Side-chain swaps in a nanobody against a phosphopantetheine-binding protein

The site on this phosphopantetheine-binding protein from Pseudomonadota posed a mixed chemical problem. A binder had to cover leucines, an isoleucine and aromatic rings while accommodating the glutamates, lysines and histidine beside them, which are costly to bury without polar partners. All structures and binding outcomes described here were computed, and none was measured.

Target sequence: LTSNGKLDHKALPDPEVQNQDSYIAPRTELEKQLCDIWAQVLKLEKISITDNFFRIGGDSISAIKLVSKLNQELSIHIGIEDIFSSKNILALVQYLENKALSNEGLHCEKWNFEC

Starting nanobody: QVQLQESGGGLVQAGGSLTLSCAVSGLNILVADNGWFRQAPGKEREFVAAIRPFTDRLYYTDSVKGRFTISRDNAKNTVFLQMNSLKPEDTAVYYCAALNLLLGGRSSGGTTSDYWGQGTQVTVSS

The two are predicted to dock like this:
Amino acid sequence: LTSNGKLDHKALPDPEVQNQDSYIAPRTELEKQLCDIWAQVLKLEKISITDNFFRIGGDSISAIKLVSKLNQELSIHIGIEDIFSSKNILALVQYLENKALSNEGLHCEKWNFEC
Amino acid sequence: QVQLQESGGGLVQAGGSLTLSCAVSGLNILVADNGWFRQAPGKEREFVAAIRPFTDRLYYTDSVKGRFTISRDNAKNTVFLQMNSLKPEDTAVYYCAALNLLLGGRSSGGTTSDYWGQGTQVTVSS
């Protein structure tokens, strides 16, 4: 009851904090490379693909470093808002996959073949 | 600076096989579309095969289906075209290509970049 009871509302379970001790290993080469980059930036030994960057020690400064390394090593262009929106590797990969799927018509058209 | 370098071309008898390689530098092939094109003398360059990022969905022009296989080795950042049951009609300069559709962010204007190798000659004699 620090601050005389105001912390009682903060003692309620946070529905967003669940299963943080569950580890899910990378399953694809992209997920492995993302885990390695995240681990380097956060100075951790391993990263679950479901770990929320900001719950395992990330902050705004490390997010800037993460974006720079991701763009350089993967040859992509993402911004810091993509880290805030995705939060974990699984969601970031899904974002990139959805972008590639939405571009399938452009790919086939540019290379002049039928999808 | 992105560079694509083909190798593995040459002269082969009809019915034979060749494997083309495309070494890629400056671009991570995991996030790119990769493909092969060919240009026979006096013809326009035509699509042969492609592999998509992530899903590894494969595409082939009809004349090579069942005979050619596109693949990649992520550790070597290299794309391959296995060509089996070669015919004289397959004689051409073969080009590898890469298309990076992920260079734009969420607010990007849709910038795309395609990259091409210098080509490797494949000659199939009867």

Numbering is sequential along each chain and follows no antibody scheme. Residues belong to the binder unless marked as the target's.

In step 1, N28H+G35L+F54R came out far behind the starting design in the prediction. N28 in CDR1 had hydrogen-bonded to target Q33 and the backbone of target E73, G35 had grazed target W111, and F54 in CDR2 had rested against target L30, L96, E97 and A100. The variant could not be placed reliably, so its contacts offered no explanation, although arginine seemed a poor match for that largely nonpolar patch.

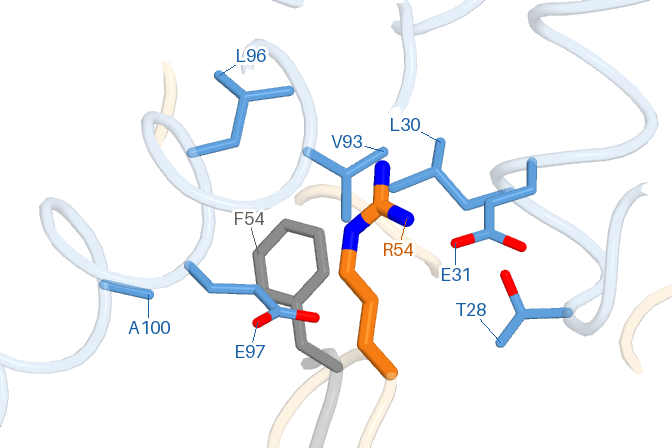
F54R laid onto the earlier pose near target L30, L96 and E97, with the old side chain gray, the new one orange and target residues blue. These views use one predicted model apiece and draw its polar contacts as dashes; only those that persist from model to model count as bonds in the text.

Step 2, V31F+G105L, was predicted to weaken binding. F31 in CDR1 added target L30 and L96 to the valine's contact with target I76, and L105 in CDR3 reached target D82, Y95 and K99. However, N28 lost its hydrogen bonds to target E73 and S75, suggesting that the added bulk displaced CDR1.

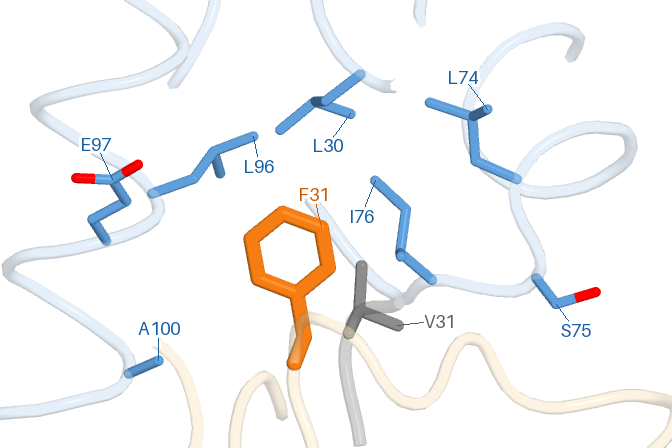
V31F beside target L30, I76 and L96.

With D33N+L101P in step 3, predicted affinity increased, and this variant became the running best. The pose shifted, and position 33 in CDR1 traded a hydrogen bond to target H107 for one to target E104, to which an amide can donate a hydrogen and a carboxylate cannot. P101 in CDR3 kept the backbone hydrogen bond to target N103 and lay against target A100 and E104 instead of target L106 and H107. Proline may also have stiffened the loop, but neither swap was tested alone.

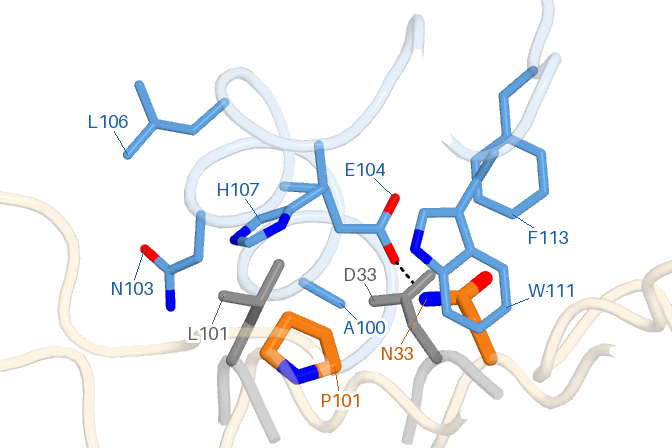
D33N+L101P with target A100, N103, E104 and H107.

Step 4, N33S+T112E, was predicted to be tolerated, leaving the running best unchanged. Serine reproduced the asparagine's hydrogen bond to target E104 and its contacts with target W111 and F113. E112 in CDR3 gave up a backbone hydrogen bond to target H107 at no evident net cost.

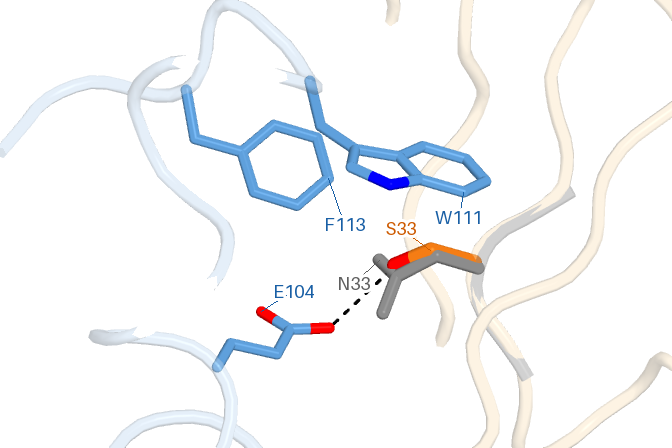
N33S near target E104, W111 and F113.

In step 5, the CDR3 pair L99V+L102Y was disfavored by the calculation. V99 still touched target H107 and W111. Y102 stayed against target I76, L96, K99 and A100, but exchanged a main-chain hydrogen bond with target H77 for a bond to the backbone of target L96. The larger ring may have unseated the loop, since P101 also left target E104.

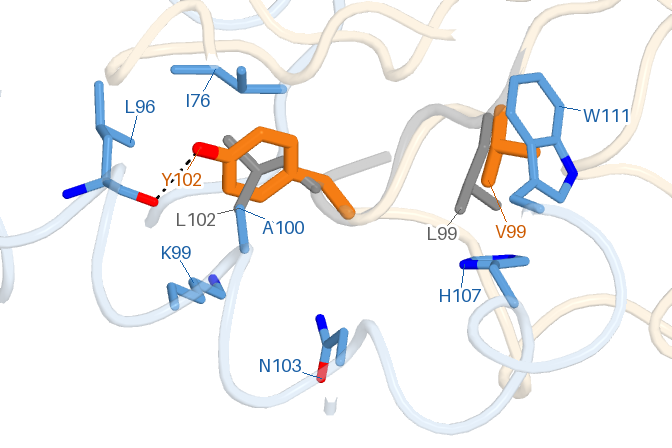
L99V+L102Y among target I76, L96, H107 and W111.

L30D+Y59K, in step 6, decreased predicted affinity. L30 in CDR1 had covered target E29, L30 and Q33, whereas aspartate held only target L30, and N28 lost its bonds to target E73 and S75. Repulsion from target E29 was a plausible cause. K59 in CDR2 formed a salt bridge with target E114 but surrendered the tyrosine's contact with target F113.

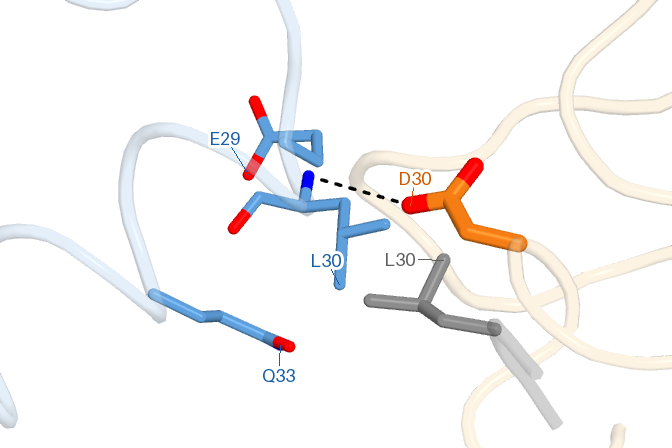
L30D next to target E29, L30 and Q33.

Step 7, R57T+T112V+S113Y, came out behind in the prediction. Threonine lacked the reach and charge with which R57 in CDR2 had paired with target E114. In a shifted pose, V112 gained packing against target H107, K110 and W111, while Y113 remained peripheral. These additions apparently did not offset the lost salt bridge and the withdrawal of N33 from target W111 and F113.

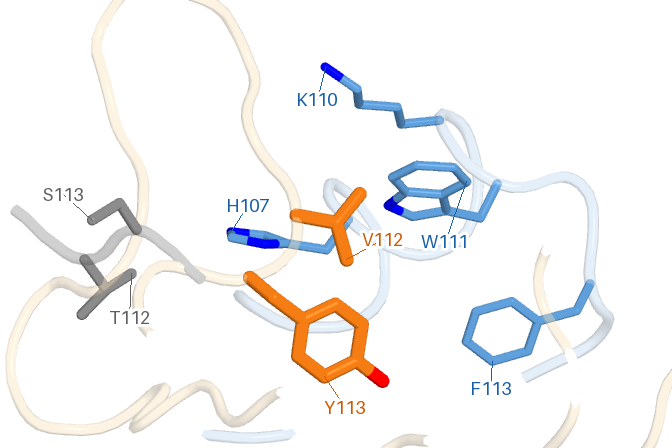
T112V+S113Y near target H107, K110 and W111, with the old binder laid onto the new pose.

In step 8, N28V+N34L+R57L was predicted to be severely damaging. V28 remained against target L74 and kept its backbone bond to target S75, but could not replace the amide's hydrogen bonds to target Q33 and E73. L57 lost the salt bridge to target E114, and position 34 in CDR1 only brushed target W111 before and after. The removal of polar anchors probably contributed.

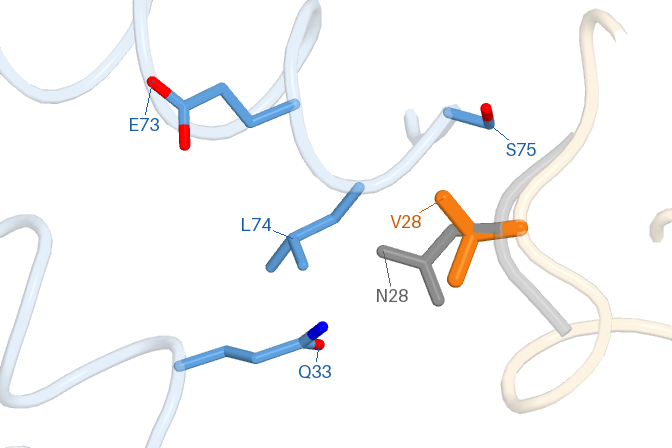
N28V with target Q33, E73, L74 and S75.

Step 9, R52Y+L103T, left predicted affinity about level and was not carried forward. Y52 in CDR2 replaced a salt bridge to target E104 with packing against target E104 and C108, and still met target F113. T103 in CDR3 lost the leucine's contact with target S75. Aromatic surface seemed able to stand in for the charge pair.

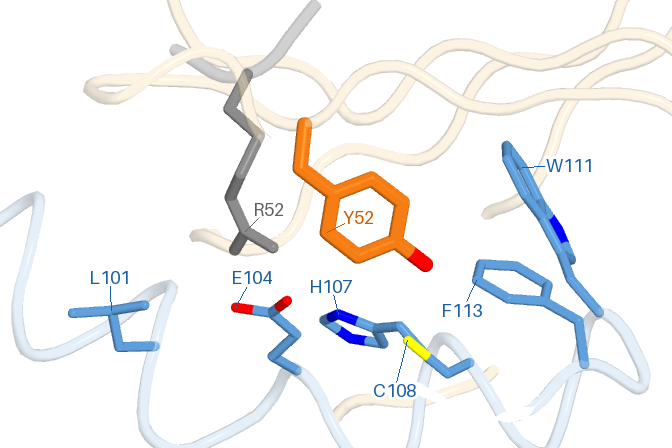
R52Y beside target E104, C108 and F113.

G35L+L102I+L103W, in step 10, was strongly disfavored by the calculation. L35 reached target F113 and W103 met target I76, but the pose moved. I102 lost target I76 and K99 and the main-chain bond to target H77, while N33 lost target E104, W111 and F113. Bulk in place of glycine, or branching close to the CDR3 backbone, may have forced the rearrangement.

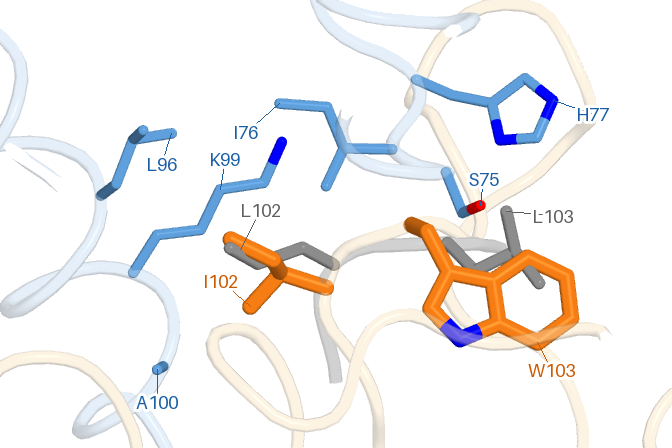
L102I+L103W near target I76, H77, L96 and A100.

Step 11, V31F+F54Y+L99M, was predicted to weaken binding greatly. F31 moved from target I76 onto target L30 and L96, Y54 lost target L96, and M99 added target K110. As in step 2, phenylalanine at position 31 coincided with N28 losing its bonds to target E73 and S75, again suggesting crowding of CDR1.

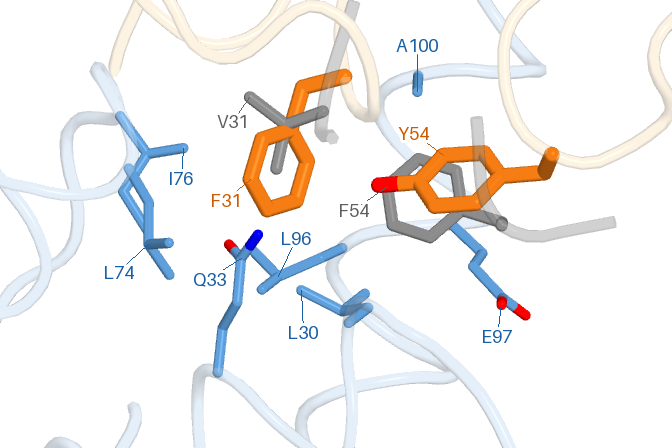
V31F+F54Y among target L30, L74, L96 and E97.

In step 12, N28L+G35H+P101G fell far behind in the prediction. The swaps removed the amide that bonded to target Q33 and E73, enlarged the glycine near target W111, and made flexible the position that had rested on target A100 and E104. No dependable pose emerged to show which change mattered.

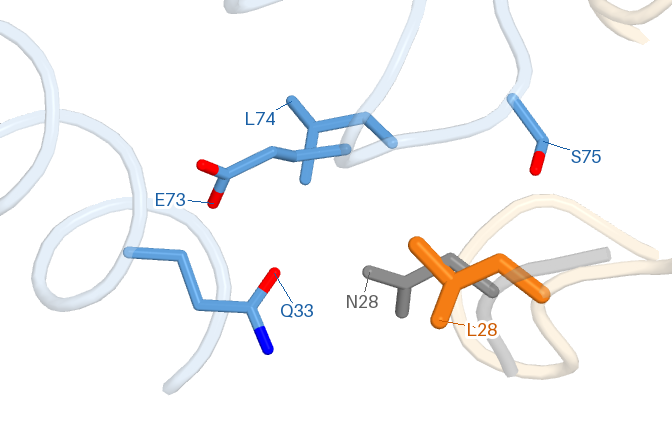
N28L with target Q33, E73, L74 and S75.

Step 13, R52W+T55S+L99D, was predicted to be advantageous and became the running best. W52 replaced the salt bridge to target E104 with a hydrogen bond and spread across target H107, C108, W111 and F113. D99 kept the leucine's contacts with target H107 and W111, adding a hydrogen bond to that histidine and a salt bridge to target K110. Position 55 in CDR2 stayed at the margin, near target E97. Both the broad indole and the carboxylate appeared to suit their surroundings, but their contributions were not separated.

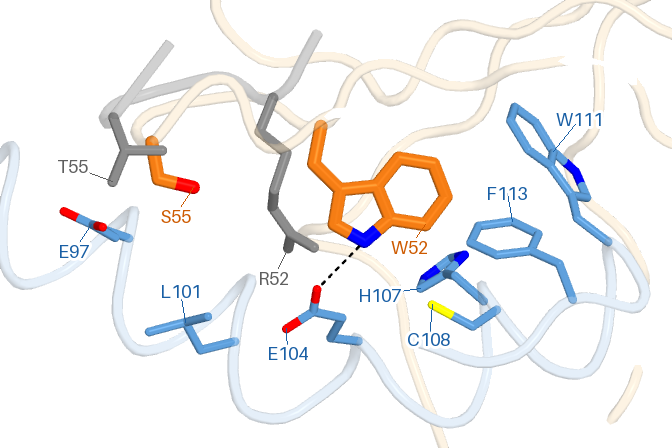
R52W+T55S near target E97, E104, H107, W111 and F113.

With L30H+R57M in step 14, predicted affinity decreased. H30 gained a hydrogen bond to the backbone of target L30 but lost contact with target Q33, and N28 lost its bond to target S75. Neutral M57 could not keep the arginine's salt bridge, which in the running best was to target E104. Either change could have accounted for the decline.

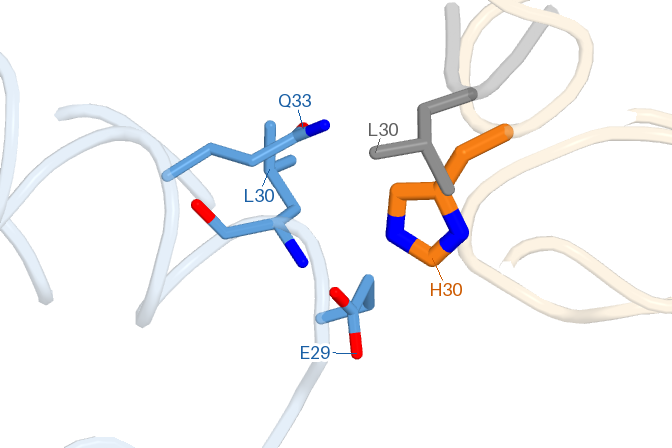
L30H beside target E29, L30 and Q33.

Step 15, N33D+W52R+G104P, came out about even in the prediction and was not kept. R52 gave up most of the tryptophan's packing but hydrogen-bonded to target N103. D33 gained a hydrogen bond to target H107 as D99 lost its own, and P104 in CDR3 made no lasting contact. Tryptophan at position 52 therefore seemed dispensable in this combination.

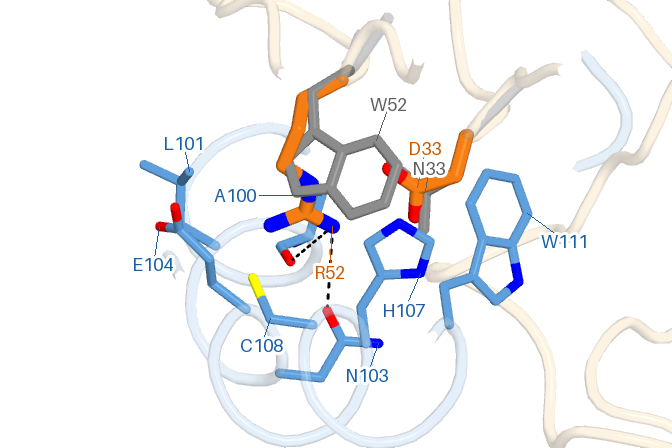
N33D+W52R with target N103, E104, H107 and W111.

The best design overall came from step 13. It carried D33N+R52W+T55S+L99D+L101P, came out ahead of the start in the prediction, and had a confidently modelled interface.

Final sequence: QVQLQESGGGLVQAGGSLTLSCAVSGLNILVANNGWFRQAPGKEREFVAAIWPFSDRLYYTDSVKGRFTISRDNAKNTVFLQMNSLKPEDTAVYYCAADNPLLGGRSSGGTTSDYWGQGTQVTVSS

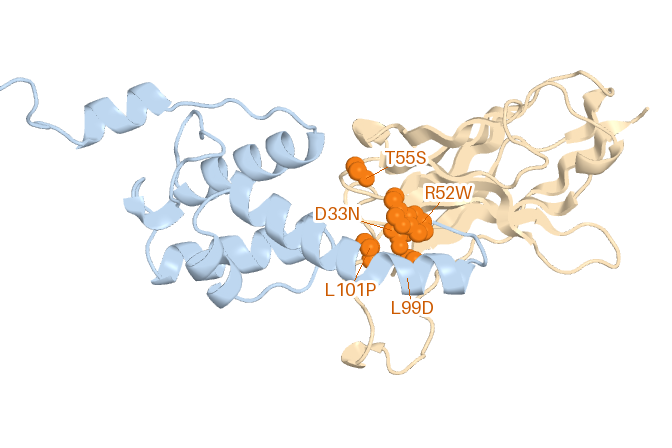
The whole final complex, with the target pale blue, the binder pale orange and side chains that differ from the start as orange spheres.

The predictions favored a CDR1 anchored by the N28 amide at target Q33 and E73, with modest aliphatic side chains at positions 30 and 31. F54 and L102 covered the nonpolar patch around target L96 and A100, with P101 alongside. Framework F37 and F47, together with Y59, covered target W111 and F113. Around target E104, H107 and K110, the favored design offered complementary charges at R57 and D99, a small polar residue at position 33, and a large hydrogen-bond donor at position 52, where tryptophan, tyrosine and arginine were each accommodated.

The calculation disfavored every variant that replaced N28, L30, F54, R57 or L102, put phenylalanine at position 31, or enlarged G35, although these swaps always came with others. In general, the predictions argued against extra bulk that cost existing hydrogen bonds or salt bridges.